Interviewer: The target is a DUF5615 domain-containing protein from a Thermoproteota archaeon, and the binder is a nanobody.

Target sequence: MKVLTVGDLGIRGADDEEVLEAAAGLRVPLLSLDVKDFSRLHVSWLNGRMAHFGIILVSTKSLRILGPGGVAARVVEVLGWYRGQTGWVHYV

Starting nanobody: QVQLVESGGGLVQAGGSLRLSCAASGSISDHGVMGWYRQAPGKQRELVAAIIFEDDTVYADSVKGRFTLSRDNAKNTVYLQMNSLKPEDTAVYYCNVEGFGGYWGQGTQVTVSS

The predicted pose of the binder on its target:
């Protein structure tokens, strides 16, 4: 099961919309630490009736508490919960 | 887990106003997107207004300038002030908190008569 992360695109300063479009084009969920920016994009896409294949947003607080391993485990759970669904956002 | 209760719907004449409330019964301190959606008979559910975190607000084009979304953090409540109501605003209005298992309220009916 594949998830596109912001790290996969590097730190190019790529437009957040370009990142979400790339994930949608690959038909995979997006994982990001840019909670506010991708929350805005999600709402913008809903308003424009456009769909993505899921966004998992991890706060820096959650990453600190859970650690990378804890976050990875939560992501696996989330992908299971939303399997086959589009247009969802989940906060970790 | 968050539970949501909508209120404030009803019947109103065109040009009138209503104020919808959505009270949350649980922690929303890690909230992402909260807002109002509506569904008219035979139509898909559509976004009306959403607040992103504390102060970023998005409105559907059809309601801009007429509807105002606000939040009272002390009461864990989100309000939708609806002014200059039109018959096409007739719908069931739902409150939603995105990203926590897709929790929806039961909805509140708004009917705007001409």
């Amino acid at each position: 099961m594949k998830v596109l992360t912001v790290g996969d695109l590097g730190i190019r300063g790529a437009d957040d919309e370009e990142v979400l479009e790339a994930a949608a084009g690959l038909r995979v969920p997006l994982l990001s630490l840019d909670v506010k920016d991708f929350s805005r994009l999600h709402v913008s896409w809903l308003n424009g009736r456009m769909a993505h294949f899921g966004i998992i947003l991890v706060s820096t607080k959650s990453l600190r508490i859970l650690g990378p391993g804890g976050v990875a485990a939560r992501v696996v759970e989330v992908l299971g919960w939303y399997r086959g669904q589009t247009g969802w956002v989940h906060y970790v | 887990q968050v539970q949501l209760v909508e209120s404030g719907g009803g019947l109103v004449q065109a040009g009138g106003s209503l104020r919808l409330s959505c009270a949350a019964s649980g922690s929303i301190s890690d909230h992402g997107v909260m807002g109002w959606y509506r569904q008219a008979p035979g139509k898909q559910r559509e976004l009306v207004a959403a607040i992103i975190f504390e102060d970023d607000t998005v409105y559907a084009d059809s309601v801009k300038g007429r509807f105002t979304l606000s939040r009272d953090n002390a009461k864990n409540t989100v309000y939708l002030q609806m002014n200059s109501l039109k018959p096409e605003d007739t719908a069931v209005y739902y409150c939603n908190v995105e990203g926590f298992g897709g929790y929806w309220g039961q909805g509140t009916q708004v009917t705007v008569s001409s």

Where do they meet?

Designer: At a site combining helices, a strand and nearby loops. The structures and binding effects we discuss are all computed, not measured. Residues are numbered sequentially along each chain, without an antibody numbering scheme. Each nanobody mutant is compared with the working design, the best so far, and replaces it only by ranking better.

Interviewer: What does methionine in place of Gly99, in the CDR3 loop, do?

Designer: It ranks worse. Gly99 lies lightly against the target strand at Val89, His90 and Tyr91, and the mutant has no reliable placement. There may be too little room for a side chain.

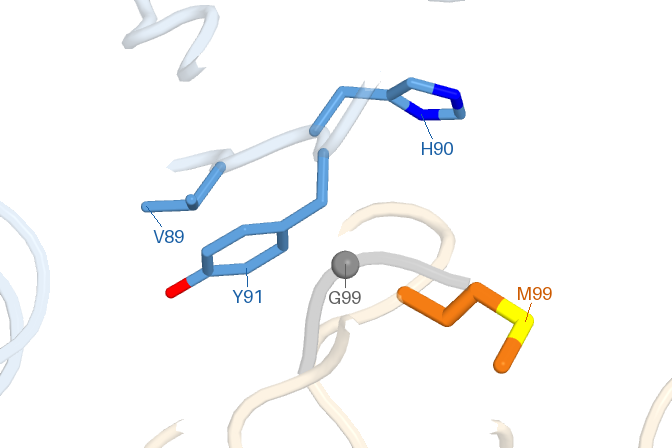
Methionine in place of Gly99 near target Val89, His90 and Tyr91, with the old residue gray, the new orange and the target blue. In every panel, a dashed line is a polar contact in that particular model; the discussion ignores those that don't recur across predictions.

Interviewer: And asparagine in place of Phe100, next door?

Designer: Computed binding is essentially unchanged. The phenylalanine has no consistent partner, and asparagine only grazes target Trp81 and His90, so little seems to be traded. Phe100 stays.

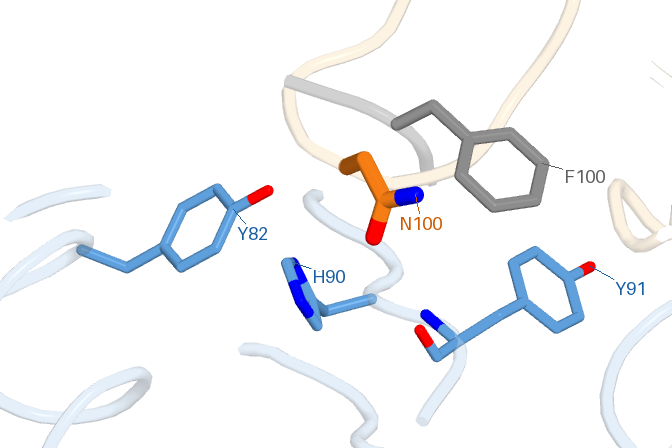
Asparagine in place of Phe100, near target Tyr82, His90 and Tyr91.

Interviewer: What about tryptophan in place of Gly101, also in CDR3?

Designer: The calculation disfavors it. Glycine just reaches target Tyr82, whereas with tryptophan the complex becomes uncertain. The bulky rings may keep the loop from approaching.

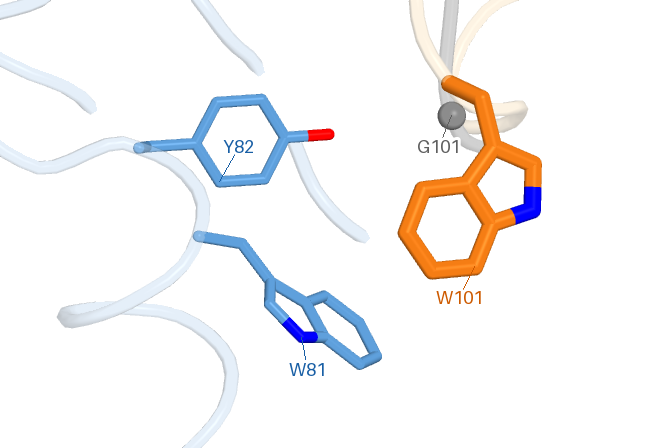
Tryptophan in place of Gly101, overlaid on the earlier pose near target Trp81 and Tyr82.

Interviewer: Suppose leucine goes in place of both Gly32, in CDR1, and Gly99?

Designer: Computed binding goes down. Both glycines skim target Tyr91, with Gly99 also near Val89 and His90, and the mutant finds no convincing fit. Crowding at the strand is plausible, though either leucine could be responsible.

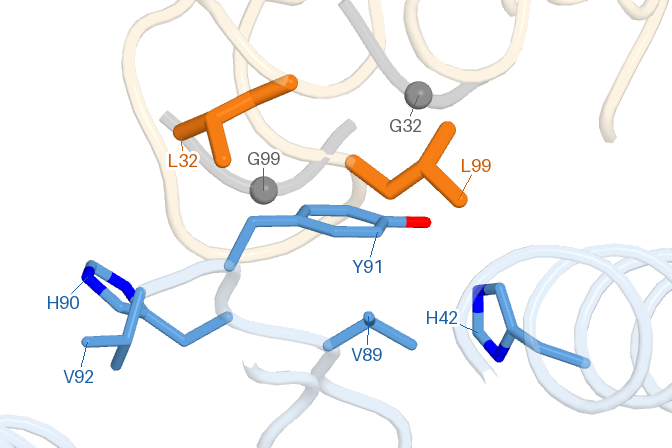
Leucines in place of Gly32 and Gly99, near target His42 and Val89 through Val92.

Interviewer: How does isoleucine in place of Val33, in CDR1, fare?

Designer: It ranks better and joins the working design. Both side chains rest against Val43 on a target helix, and the extra carbon may fill that hydrophobic contact more fully. Elsewhere, binder Val58 now meets target Asn47, the backbone of binder Tyr59 hydrogen-bonds to that asparagine, and binder Glu98 settles against target His42.

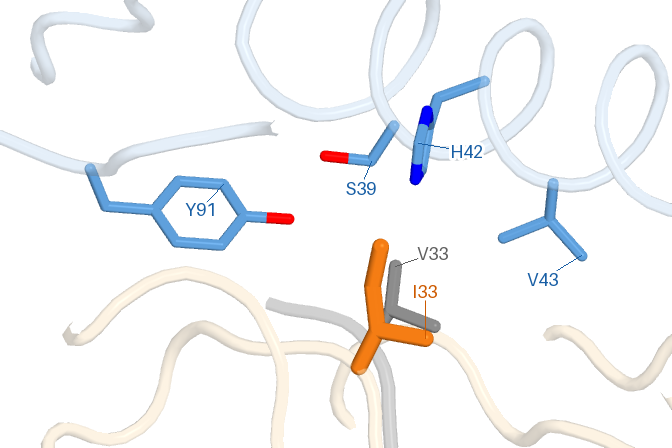
Isoleucine in place of Val33, near target Ser39, His42, Val43 and Tyr91.

Interviewer: What of leucine in place of Asp56, in CDR2, with glutamate in place of Gly99?

Designer: The predicted effect is negative. Asp56 forms a salt bridge with target Arg40, and the Gly99 backbone now hydrogen-bonds to the backbone of target Val89 and Tyr91. The mutant cannot be placed reliably. Losing the charge pair, disturbing the backbone pairing, or both could explain that.

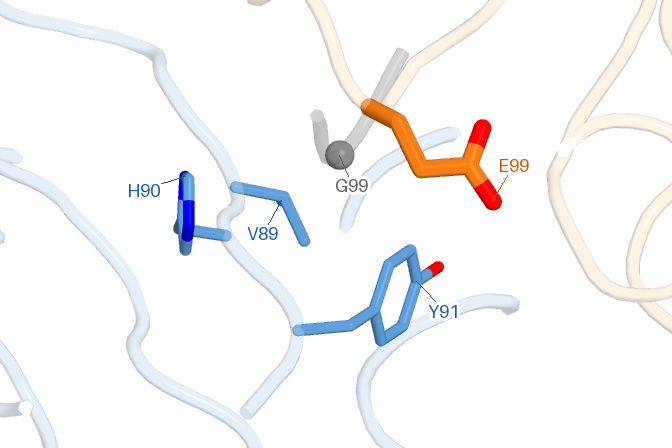
Glutamate in place of Gly99, overlaid on the earlier pose near target Val89, His90 and Tyr91.

Interviewer: And serine in place of Gly32, with phenylalanine in place of Ile52, in CDR2?

Designer: That ranks far worse. Gly32 only brushes target Tyr91, but Ile52 nestles against Ser39, Arg40 and Val43 on the helix. No dependable arrangement emerges for the mutant. A rigid ring may fit poorly there, although serine's share is unknown.

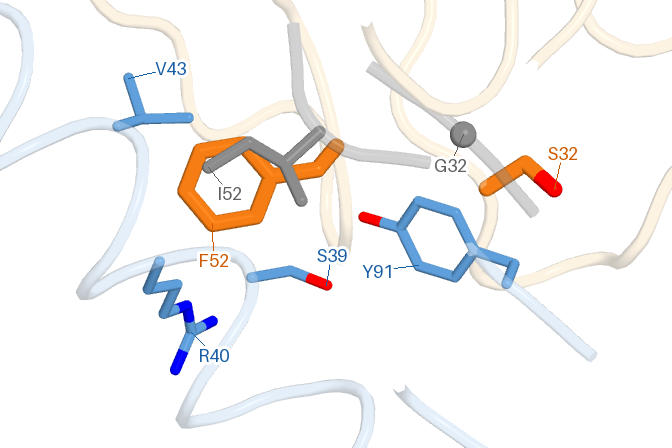
Serine in place of Gly32 and phenylalanine in place of Ile52, near target Ser39, Arg40, Val43 and Tyr91.

Interviewer: What happens with glutamine in place of Ile33?

Designer: Computed binding drops sharply. Isoleucine covers target Val43, while glutamine leaves the binding mode unresolved. A polar amide probably suits this greasy spot much less than valine or isoleucine does.

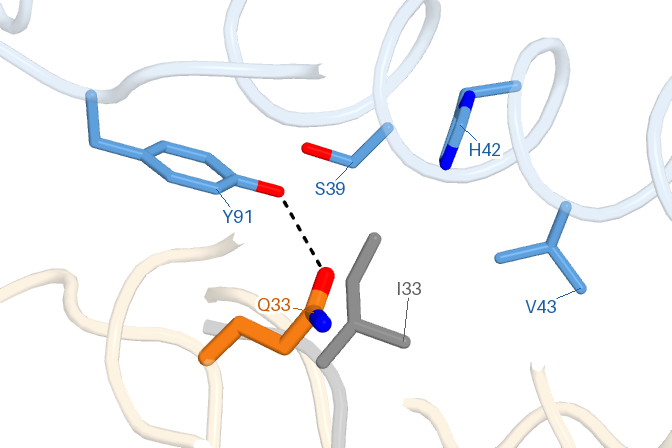
Glutamine in place of Ile33, near target Ser39, His42, Val43 and Tyr91.

Interviewer: Within CDR2, how about asparagine in place of Phe53 and phenylalanine in place of Val58?

Designer: The calculation favors the pair, and both carry forward. Phe53 lies across target Val35, Lys36, Ser39 and Tyr91; the smaller asparagine keeps the Tyr91 contact and hydrogen-bonds to Ser39. Phe58 meets target Val43 and Asn47 as valine does, perhaps covering them more broadly.

Elsewhere, hydrogen bonds appear from binder Gln44 to target Arg49 and from the binder's Gly99 backbone to target His90, while binder Leu47 and Tyr59 let go of target Asn47. Neither mutation can be credited alone.

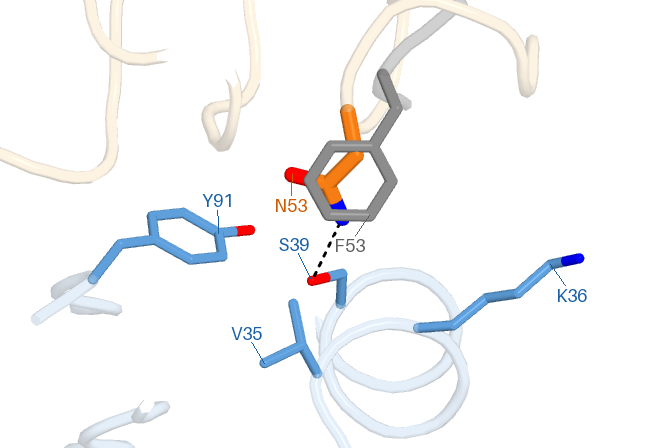
Asparagine in place of Phe53, near target Val35, Lys36, Ser39 and Tyr91.

Interviewer: What does proline in place of Ile52 do?

Designer: It is strongly disfavored. Isoleucine sits against target Ser39 and Val43, and the proline mutant has no trustworthy placement. Proline shortens the side chain's reach, restricts the backbone and removes its amide hydrogen, so it may distort CDR2.

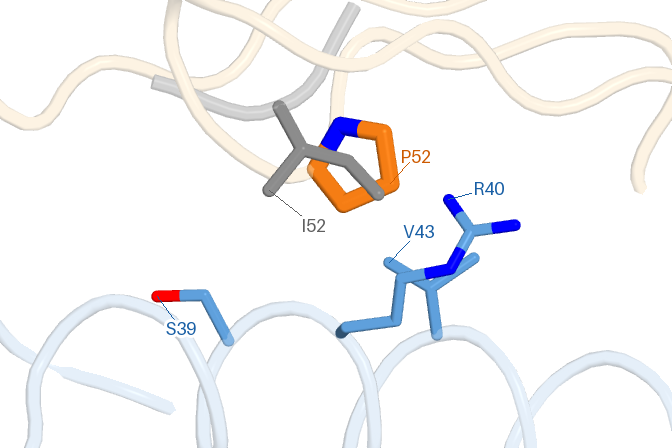
Proline in place of Ile52, overlaid on the earlier pose near target Ser39, Arg40 and Val43.

Interviewer: And serine in place of Phe100?

Designer: It ranks worse. The ring grazes target Tyr82 and His90, whereas serine holds no lasting contact. Binder Ile33 gains target His42, but binder Glu98 loses target Val89, and Gly99 loses its bond to His90. The loop may shift. Since asparagine is neutral here in the starting design, I would not conclude that a ring is required.

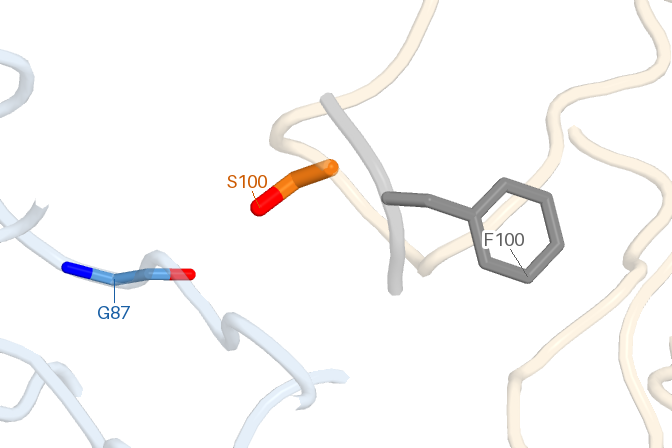
Serine in place of Phe100 near target Gly87, with the old binder overlaid on the new pose.

Interviewer: What if serine in place of Phe100 comes with leucine in place of Ile28, in CDR1?

Designer: The predicted effect is again negative. Neither residue at 28 engages the target consistently, and Ser100 only brushes target His90. Binder Ile33 and Leu47 pick up target His42 and Leu46, respectively, but the hydrogen bonds from Gln44 to target Arg49 and from Gly99 to His90 disappear.

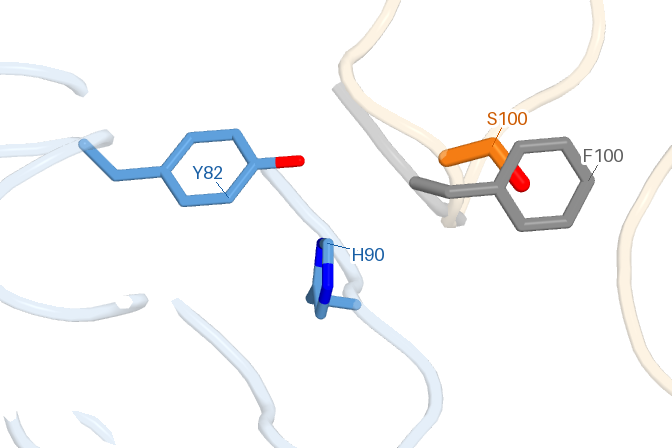
Serine in place of Phe100, near target Tyr82 and His90.

Interviewer: How about serine in place of Asn53 and tyrosine in place of Phe58?

Designer: Computed binding falls. Serine gives up the hydrogen bond to target Ser39 and the contact with Tyr91, and scarcely reaches Lys36. Tyrosine keeps target Val43 and Asn47, adding a hydrogen bond to the latter. The contacts suggest the loss lies at 53, but the pair cannot establish that.

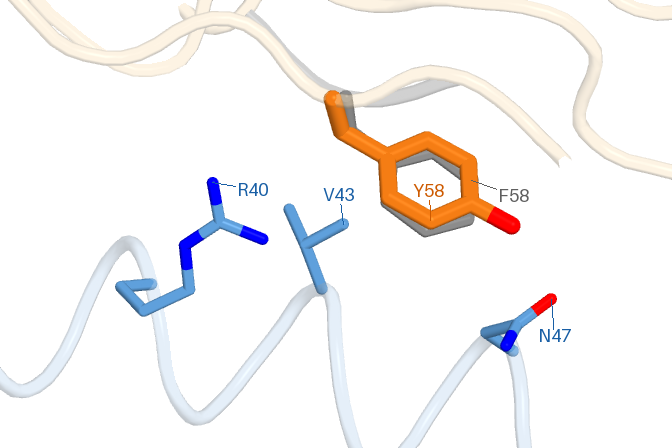
Tyrosine in place of Phe58, near target Arg40, Val43 and Asn47.

Interviewer: And aspartate in place of Phe58?

Designer: It ranks far worse. Aspartate still touches target Val43 but trades packing against Asn47 for a hydrogen bond. Binder Asn53 loses its bond to target Ser39, although Ile33 gains target His42 and binder Glu46 forms a salt bridge with Arg49. Those gains probably cannot repay replacing a broad nonpolar surface with a charge beside Val43.

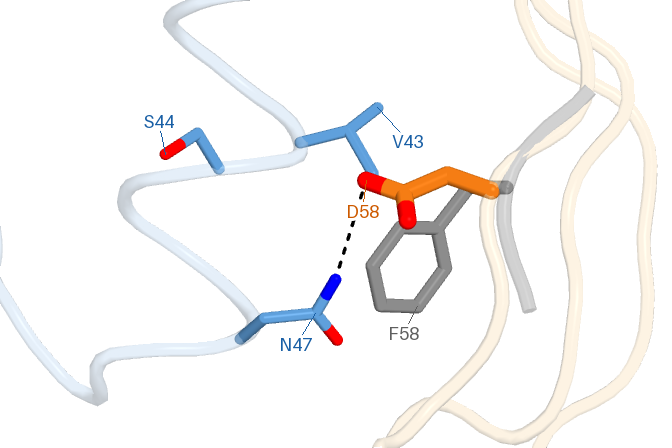
Aspartate in place of Phe58, near target Val43, Ser44 and Asn47.

Interviewer: What comes of glutamine in place of Gly101?

Designer: The calculation disfavors it. In the working design, the glycine backbone hydrogen-bonds to target Tyr82. Glutamine leans on Trp81 instead, and binder Glu98 loses its packing against target His42 and Val89. As with tryptophan, a side chain here may displace CDR3.

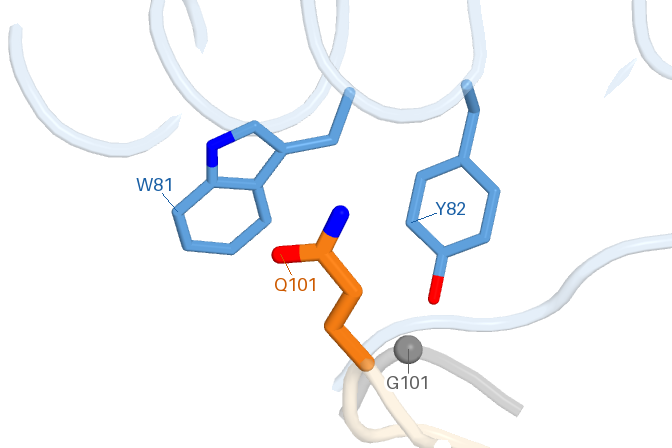
Glutamine in place of Gly101, near target Trp81 and Tyr82.

Interviewer: And phenylalanine in place of Gly32?

Designer: Computed binding goes up, so Phe32 enters the working design. Like glycine, it only skims target Tyr91, and binder Gly99 loses its bond to target His90. The contacts do not explain this gain.

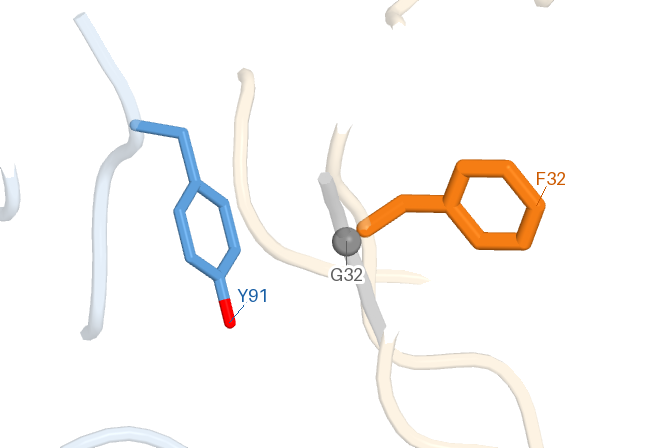
Phenylalanine in place of Gly32, near target Tyr91.

Interviewer: What about glycine in place of Asp56, with glutamine in place of Glu98, in CDR3?

Designer: The predicted effect is strongly negative. Asp56 lies against target Arg40 in a salt bridge, while Glu98 hydrogen-bonds to target His42 and presses against it and Val89. Without both acids, the complex is poorly defined. Either charge may matter, and glycine could also loosen CDR2.

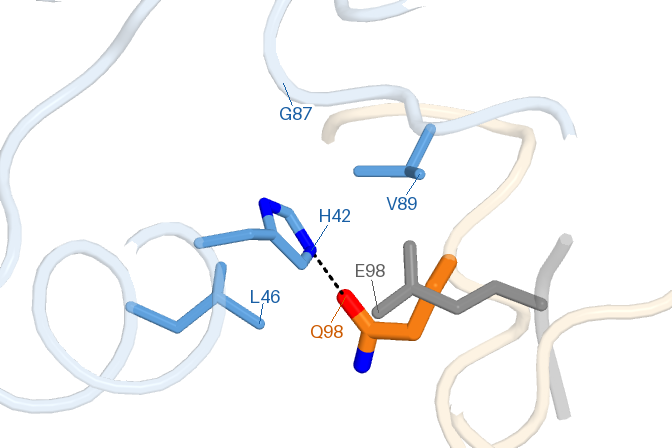
Glutamine in place of Glu98, near target His42, Leu46, Gly87 and Val89.

Interviewer: Suppose we take phenylalanine in place of Ile33 and isoleucine in place of Thr57, in CDR2?

Designer: The mutant ranks far worse. Ile33 contacts target Val43 and the Thr57 backbone hydrogen-bonds to target Arg40, but no credible fit survives the mutations. The ring may be too large at 33. Isoleucine could in principle keep the backbone bond, though it cannot be cleared of blame.

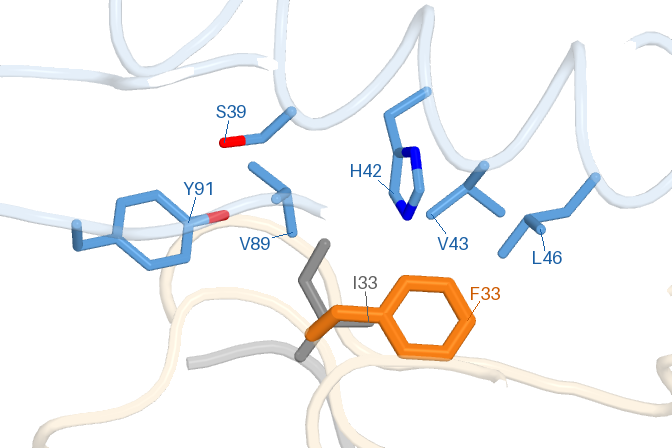
Phenylalanine in place of Ile33, overlaid on the earlier pose near target Ser39, His42, Val43 and Tyr91.

Interviewer: And isoleucine in place of His31, in CDR1, with tyrosine in place of Phe100?

Designer: Computed binding goes down. Either residue at 31 rests on target Tyr91. Tyr100 also settles against Tyr91, replacing phenylalanine's faint contacts with target Tyr82, Val89 and His90. These contacts offer no clear cause.

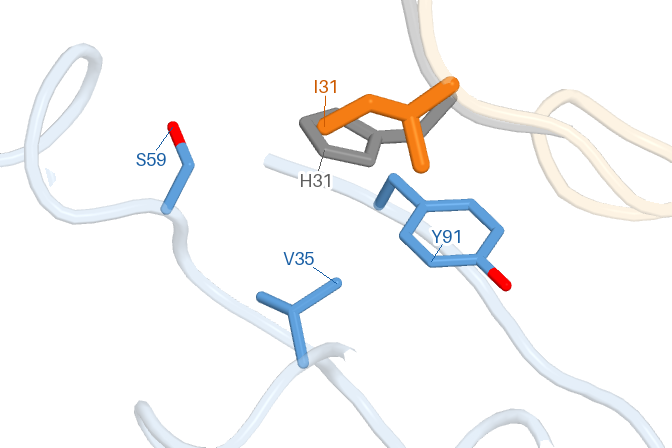
Isoleucine in place of His31, near target Val35, Ser59 and Tyr91.

Interviewer: Which design comes out best overall?

Designer: The one with phenylalanine in place of Gly32, isoleucine in place of Val33, asparagine in place of Phe53 and phenylalanine in place of Val58. It ranks far better than the start, and its interface is predicted with confidence.

Final sequence: QVQLVESGGGLVQAGGSLRLSCAASGSISDHFIMGWYRQAPGKQRELVAAIINEDDTFYADSVKGRFTLSRDNAKNTVYLQMNSLKPEDTAVYYCNVEGFGGYWGQGTQVTVSS

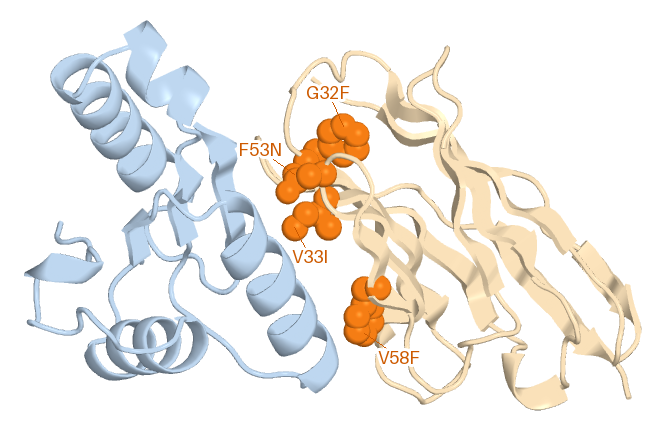
The final complex, with the target pale blue, the binder pale orange and side chains that differ from the start as orange spheres.

Interviewer: So what does this target want from a binder?

Designer: The predictions favor a hydrophobic cluster around target Val43, with isoleucines at binder positions 33 and 52 and phenylalanine at 58. Polar partners surround it: binder Asn53 for target Ser39, Asp56 and the Thr57 backbone for Arg40, Glu98 for His42, and framework Gln44 for Arg49. In CDR3, they favor glycines at 99 and 101, whose backbones bond to the target strand and Tyr82, respectively. Binder His31 rests on target Tyr91, and neighboring Phe32 is favored without an evident reason.

They disfavor polar or charged replacements in the cluster, proline at 52, side chains at 99 or 101, serine at 100, and removing the acids at 56 and 98 together. Rings at 33 or 52 also look risky, though that evidence comes only from paired mutations.